# Mutating a minibinder against Pseudomonas valyl-tRNA synthetase

The binder covers a patch of helix and loop on Pseudomonas valyl-tRNA synthetase, where methionine, leucine, valine and proline side chains lie among polar groups.

Target sequence: MAHAHKTKNSAIALAVTFAFVYSNTSLAEPKFAIAGVGALSCGQYLRPPSVNKEMSDAMVVTWIQGYLSGTNTQRFMDSETSMKKQPDGETLTAFVDKYCRDHPLETVYQASMNLDQSY

Starting binder, 67 residues: MSERDQRMARAVAERLIASGNEDADRGQVLQQVYLYAWQNGEPDITEDDVRAVVAEVRRILEEARAA

Backbone model:
């Protein structure tokens, strides 16, 4: 009798523990995809094709500007006085270059997120 | 056109079709070819290669629209 109750209690405790551990690992936010240059790893970003540097540079700057426009849009929706003036394109790429040299496993999206928090 | 170029063109075309962009213009195709090369480490790609890949992607997309 007591062993059967202990067995039931142990099974319930294991199920709760497993569910709690599983829930913790499953509590990650919904997955989403980043499109374009933002999806490049920092290692990839630092090795652009040499064939058309101007194209690669324009793709990078434009992507970062679009991202920061999006974060500024959210600031405006939260408070009209929270918007920030974007740095110029040269500053944007200089920041992302340095960030990516220091964090080769991260992405251009993550670099841009850190940029947004740094000005 | 090399086998690498053919593989690249098919991959880019498949991505564009899968995302509903069969009507992508030349500029959009060009950007996707550069992005693919960047993502997959094609450091030896030349401007002639890119031109050939873009033309092939556009041919595949035209066939997909006609089907």
């Amino acid at each position: 009798m007591a062993h059967a109750h202990k067995t039931k209690n142990s099974a319930i405790a294991l199920a709760v523990t497993f569910a709690f551990v599983y829930s913790n690992t499953s509590l990650a936010e919904p997955k989403f995809a980043i499109a374009g240059v933002g999806a490049l790893s920092c290692g990839q970003y630092l090795r652009p094709p040499s064939v058309n540097k101007e194209m690669s540079d324009a793709m990078v700057v434009t992507w970062i500007q679009g991202y920061l426009s999006g974060t500024n849009t959210q600031r405006f929706m939260d408070s009209e006085t929270s918007m920030k003036k974007q740095p110029d394109g040269e500053t944007l790429t200089a920041f992302v270059d340095k960030y990516c040299r220091d964090h080769p496993l991260e992405t251009v999206y993550q670099a841009s997120m850190n940029l947004d928090q740094s000005y | 056109m090399s086998e690498r170029d053919q593989r690249m063109a098919r991959a880019v075309a498949e991505r564009l079709i899968a995302s509903g962009n069969e009507d992508a213009d030349r500029g959009q195709v060009l950007q996707q070819v550069y992005l693919y090369a960047w993502q997959n480490g094609e450091p030896d790609i030349t401007e002639d290669d890119v031109r050939a890949v873009v033309a092939e992607v556009r041919r595949i997309l035209e066939e997909a629209r006609a089907a």

The binder initially meets this surface mostly through its second helix, which reaches from target Gly36 and Leu40 across the Pro48 to Asn52 loop to Met55 and Met59. All structures and binding outcomes here are computational predictions, and none comes from an experiment. Each mutation is made in the parent, meaning the best binder so far, and the mutant is compared with it.

## 1. Glu22→Leu

What is the effect of Glu22→Leu on binding?

Prediction: Neutral. Binder position 22 lies in a loop, and neither glutamate nor leucine keeps any contact with the target there. The new hydrophobic side chain appears to have no partner, and the parent is retained.

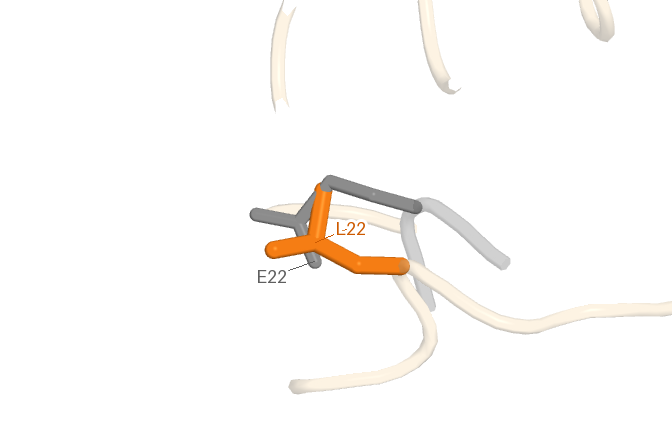
Glu22→Leu, with the old side chain in gray and the new in orange; target residues, blue in other close-ups, are too distant to be drawn. Dashes in these pictures mark polar contacts in a single prediction; the discussion ignores those that don't recur across predictions.

## 2. Leu35→Pro

Can Leu35→Pro be regarded as beneficial for engaging the target?

Prediction: No, it is detrimental. Leu35, in the binder's second helix, rests against target Gly36 and Leu40, whereas the mutant cannot be placed reliably on the target. Proline probably both sacrifices that packing and disturbs the helix. Leucine stays.

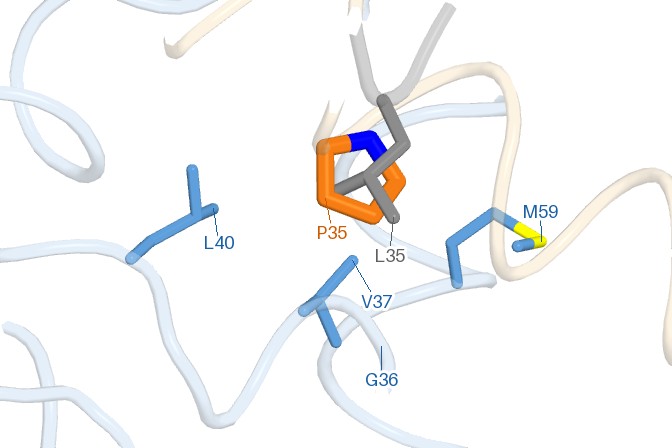
Leu35→Pro beside target Gly36, Val37, Leu40 and Met59.

## 3. Val57→Thr

Would the Val57→Thr mutant be a stronger or a weaker candidate?

Prediction: Neither; it seems equivalent. This position in the binder's third helix has no lasting target contact with either residue. Threonine resembles valine in shape, which may explain the tolerance. The parent is unchanged.

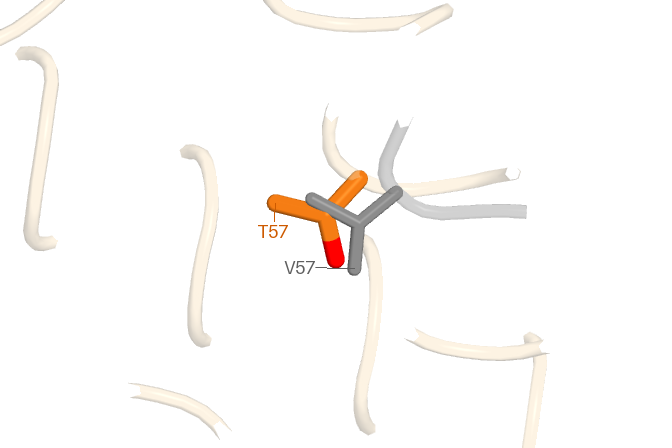
Val57→Thr, with no target residue near enough to show.

## 4. Gln32→Glu

What, in brief, is the binding consequence of Gln32→Glu?

Prediction: Enhanced binding. Although position 32 is in the binder's second helix, neither side chain touches the target consistently, so the contacts do not explain the gain. The added negative charge might act at longer range or within the binder. This mutant becomes the parent.

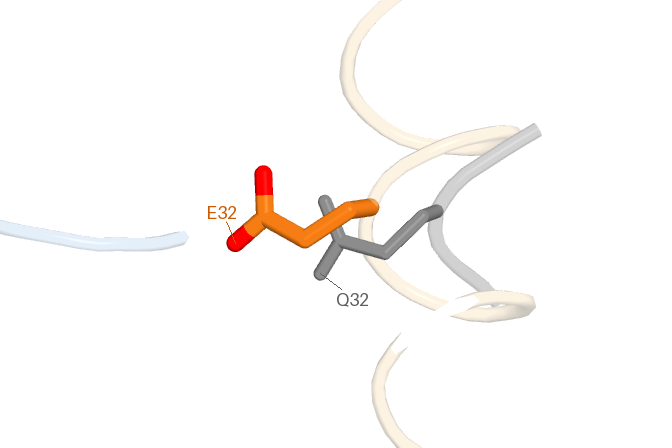
Gln32→Glu, with no target residue within drawing distance.

## 5. Ala37→Ile

Tighter or looser binding after Ala37→Ile?

Prediction: Tighter. Alanine at this second-helix position makes no sustained contact, but isoleucine reaches target Pro49. Covering the nonpolar proline ring plausibly outweighs the accompanying loss of contact between binder Glu47 and target Val51. Ile37 is carried forward with Glu32.

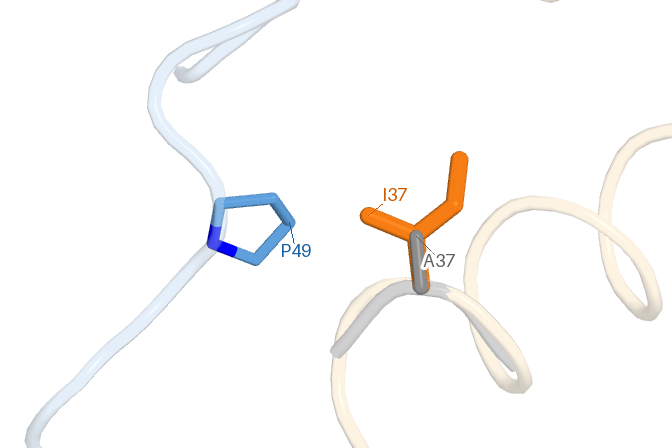
Ala37→Ile beside target Pro49.

## 6. Leu35→Ser

What effect does Leu35→Ser have on binding?

Prediction: Strongly negative. The parent's leucine covers target Gly36 and Leu40, and with serine no dependable complex emerges. Glycine leaves room for a partner's bulky side chain, and a small polar residue is probably a poor filler for that space. The mutation is dropped.

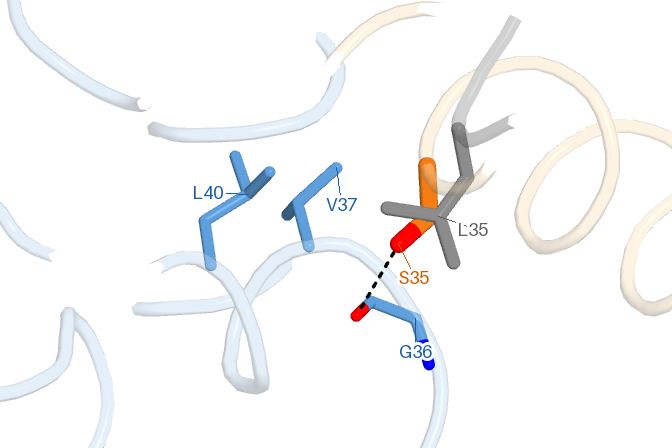
Leu35→Ser with target Gly36, Val37 and Leu40.

## 7. Leu30→Lys

Does Leu30→Lys benefit engagement of the target?

Prediction: No, it is inconsequential. Leu30 in the binder's second helix lies against target Met55, which lysine only grazes. Meanwhile, binder Glu47 regains its contact with target Val51. Either these changes offset each other or the leucine contact contributes little. The parent keeps Leu30.

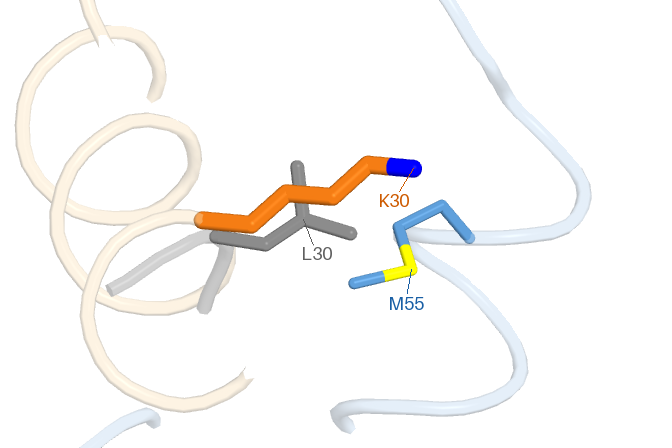
Leu30→Lys next to target Met55.

## 8. Tyr34→Arg

Is the Tyr34→Arg mutant a stronger or a weaker candidate?

Prediction: Much weaker, it seems. From the binder's second helix, Tyr34 nestles among target Val51, Asn52, Met55 and Met59. With arginine, the binding arrangement becomes uncertain. A long, charged side chain is probably costly to bury among these uncharged, mostly nonpolar neighbors. The parent stands.

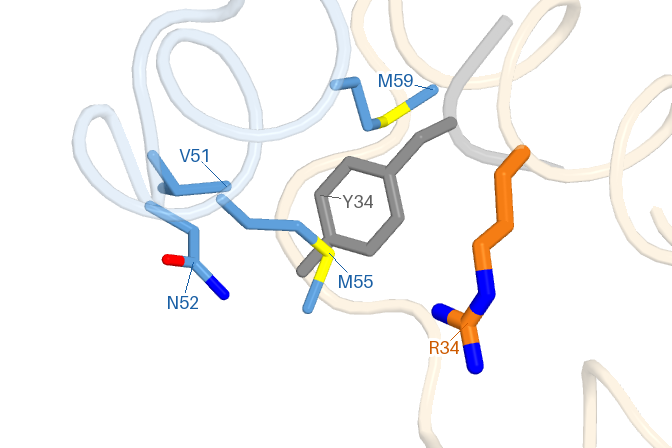
Tyr34→Arg among target Val51, Asn52, Met55 and Met59.

## 9. Gln31→Met

How can the binding consequence of Gln31→Met be summed up?

Prediction: Essentially unaltered binding. Gln31 in the binder's second helix just brushes target Met55 and Met59, while methionine settles against both. However, binder Leu30 loses its contact with Met55, so the mutant may simply trade one hydrophobic contact for another. It is not adopted.

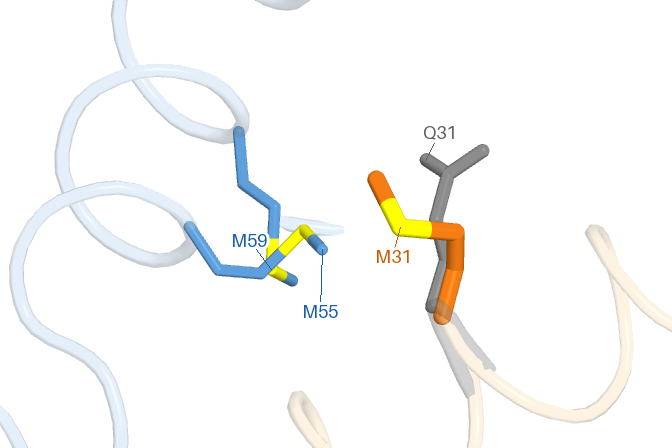
Gln31→Met with target Met55 and Met59.

## 10. Tyr34→Asn

Is binding tighter or looser after Tyr34→Asn?

Prediction: Tighter. Asparagine gives up tyrosine's packing against target Val51, but stays against Met55 and Met59 and forms hydrogen bonds to Asn52 and Ser56. A compact, neutral amide appears well suited to the polar groups within this greasy patch.

Shifts elsewhere may also contribute: binder Gln31 now meets target Met55, and binder Glu47 replaces binder Ile45 against target Val51. Asn34 joins Glu32 and Ile37 in the parent.

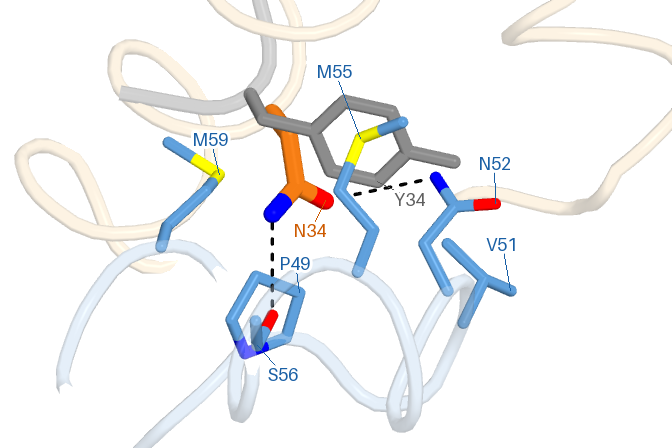
Tyr34→Asn among target Pro49, Val51, Asn52, Met55, Ser56 and Met59.

## 11. Val50→Leu

What is the effect of Val50→Leu on binding to the target?

Prediction: Strongly negative. Both residues at this third-helix position only skim target Val51 and Asn52, yet the mutant loses the hydrogen bond from binder Asn34 to target Asn52. The larger leucine may nudge the binder's helices and disturb the interface indirectly. Val50 is kept.

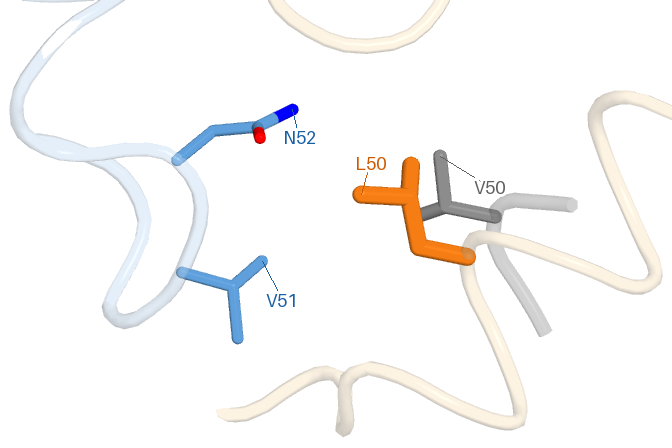
Val50→Leu near target Val51 and Asn52.

## 12. Glu47→Gln

Can Glu47→Gln be counted as beneficial for binding?

Prediction: No, it is highly detrimental. Glu47 in the binder's third helix leans on target Val51, while the mutant has no well-defined position on the target. Glutamine is nearly the same size, so that contact alone does not explain the result. The negative charge may matter, perhaps by stabilizing the start of the helix. Glutamate remains.

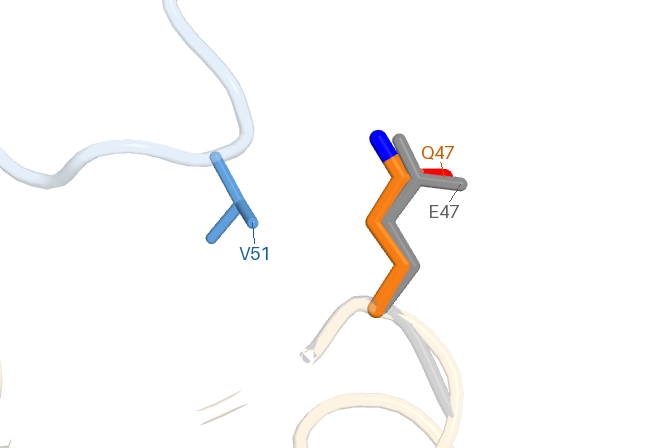
Glu47→Gln laid onto the parent's pose, with target Val51.

## 13. Leu35→Gln

Would Leu35→Gln make a stronger or a weaker candidate?

Prediction: Far weaker, it seems. Leucine's fit against target Gly36 and Leu40 gives way to an uncertain complex. Glutamine offers more bulk than serine but is also polar, suggesting that this spot needs hydrophobic character and that size is not enough. The parent is retained.

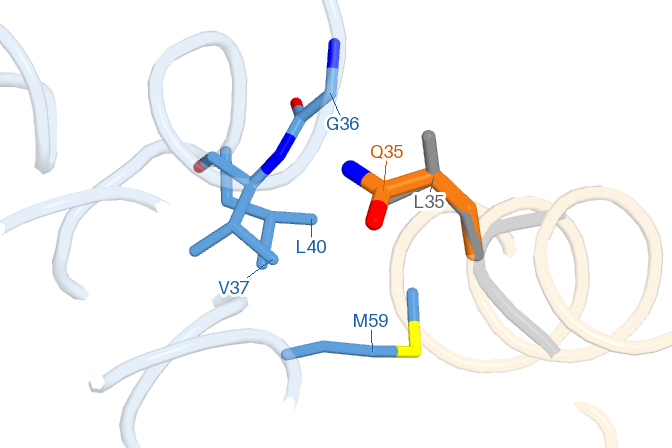
Leu35→Gln overlaid on the parent's pose, with target Gly36, Val37, Leu40 and Met59.

## 14. Asn34→Glu

In short, what does Asn34→Glu mean for binding?

Prediction: Greatly reduced binding. The parent's asparagine hydrogen-bonds to target Asn52 and Ser56, whereas the mutant finds no convincing fit. Glutamate is longer, cannot donate a side-chain hydrogen bond, and would bring a charge beside target Met55 and Met59. Any of these could be responsible. Asn34 stays.

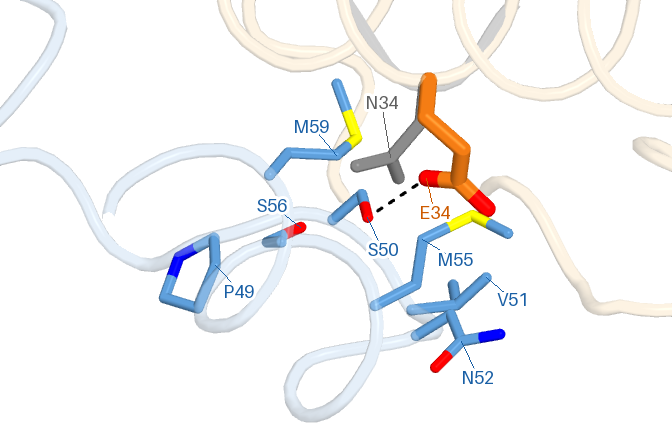
Asn34→Glu with target Pro49 through Asn52, Met55, Ser56 and Met59.

## 15. Leu35→Pro

Tighter or looser binding when Leu35→Pro is made in the parent carrying Glu32, Asn34 and Ile37?

Prediction: Much looser. Leucine still sits against target Gly36 and Leu40 in this parent, and proline again leaves the binder's placement in doubt. The accumulated mutations apparently cannot compensate for lost packing and a likely distorted helix. The mutant is discarded.

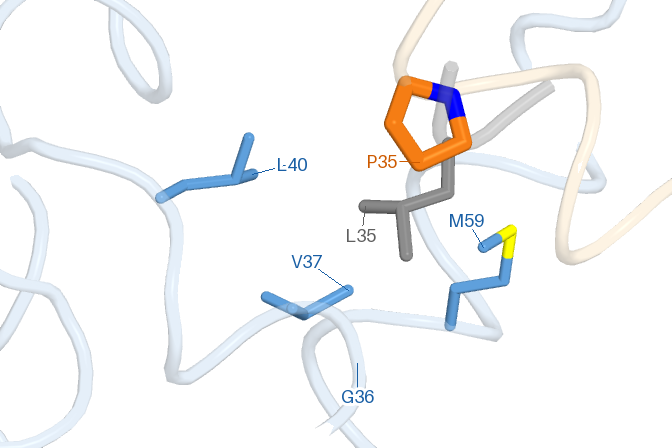
Leu35→Pro superposed on the parent's pose, with target Gly36, Val37, Leu40 and Met59.

## 16. Asn34→Trp

What effect on binding follows from Asn34→Trp?

Prediction: Strongly negative. Asparagine bonds with target Asn52 and Ser56 while touching Met55 and Met59, but tryptophan yields no trustworthy arrangement. Since tyrosine is accommodated here in earlier parents, the likely problem is the size and shape of the fused ring. The parent is unchanged.

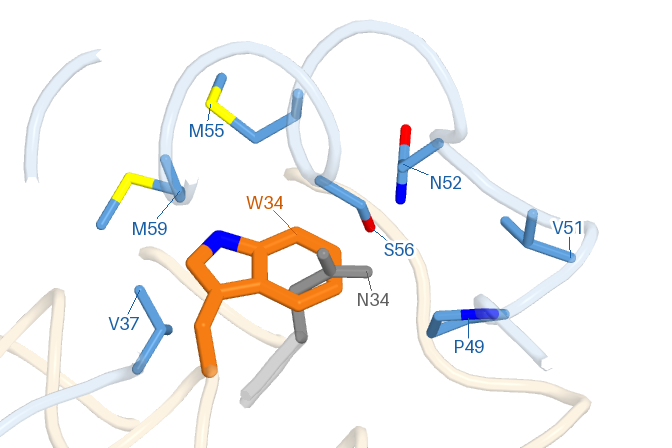
Asn34→Trp among target Val37, Pro49, Val51, Asn52, Met55, Ser56 and Met59.

## 17. Trp38→Phe

Is Trp38→Phe beneficial for engaging the target?

Prediction: No, it is severely detrimental. Trp38 in the binder's second helix lodges among target Leu40, Tyr45, Pro48, Pro49, Ser56 and Val60, and hydrogen-bonds to the backbone of Gln44 and Tyr45. The mutant cannot be positioned with confidence. Phenylalanine is smaller and lacks the indole NH, so it probably compromises both pocket filling and hydrogen bonding. Tryptophan is kept.

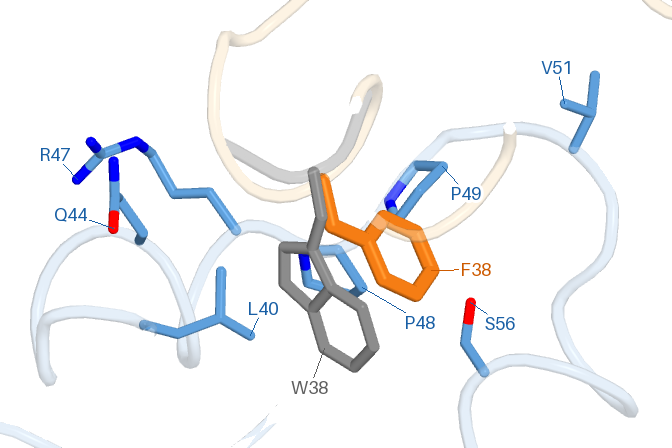
Trp38→Phe laid onto the parent's pose, with target Leu40, Gln44, Arg47, Pro48, Pro49, Val51 and Ser56.

## 18. Leu30→Val

Would the Leu30→Val mutant be a stronger or a weaker candidate?

Prediction: Weaker, it seems. Valine touches target Met55 as leucine does, so the contacts offer no explanation. Because lysine is tolerated here in an earlier parent, the cause may be valine's branching close to the backbone, which suits a helix less well. Leu30 remains.

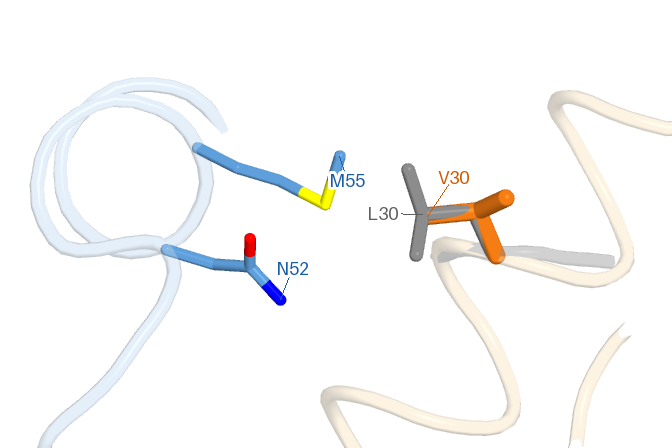
Leu30→Val near target Asn52 and Met55.

## Which design comes out best?

The best design carries Gln32→Glu/Tyr34→Asn/Ala37→Ile. It is predicted to be a far better binder than the starting design, and its interface is modelled with confidence.

Final binder: MSERDQRMARAVAERLIASGNEDADRGQVLQEVNLYIWQNGEPDITEDDVRAVVAEVRRILEEARAA

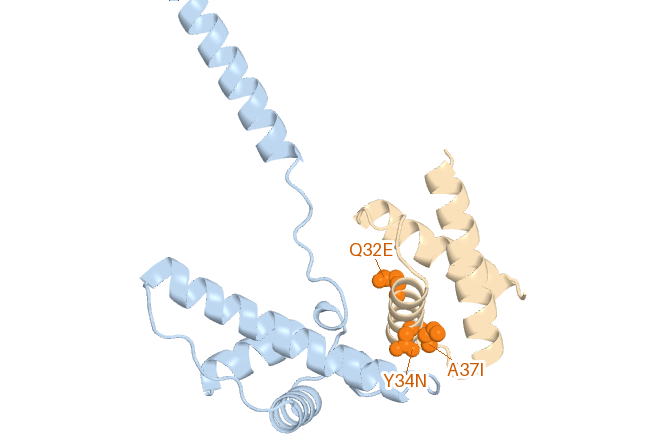
The whole final complex, with the target in pale blue, the binder in pale orange, and the side chains from Gln32→Glu/Tyr34→Asn/Ala37→Ile as orange spheres.

## What does this target want from a binder?

The predictions favor a helix that combines hydrophobic packing with well-placed hydrogen bonds. At binder position 38 they favor tryptophan, which fills the pocket around target Tyr45 and Pro48 and bonds to its backbone. Position 35 calls for a nonpolar leucine over target Gly36 and Leu40, and position 37 for isoleucine against target Pro49. Position 34 does best with a small, neutral asparagine that reaches target Asn52 and Ser56.

Around this core, binder Leu30 and Gln31 contact the target's methionines and tolerate some change, while the backbone of binder Gln39 bonds to target Gln44. The predictions also prefer glutamate at binder positions 32 and 47 and valine at 50, though direct contacts explain little of this.

The changes they discourage in the binder are proline or polar residues at 35, charge or tryptophan at 34, a smaller ring at 38, loss of charge at 47, extra bulk at 50, and valine at 30.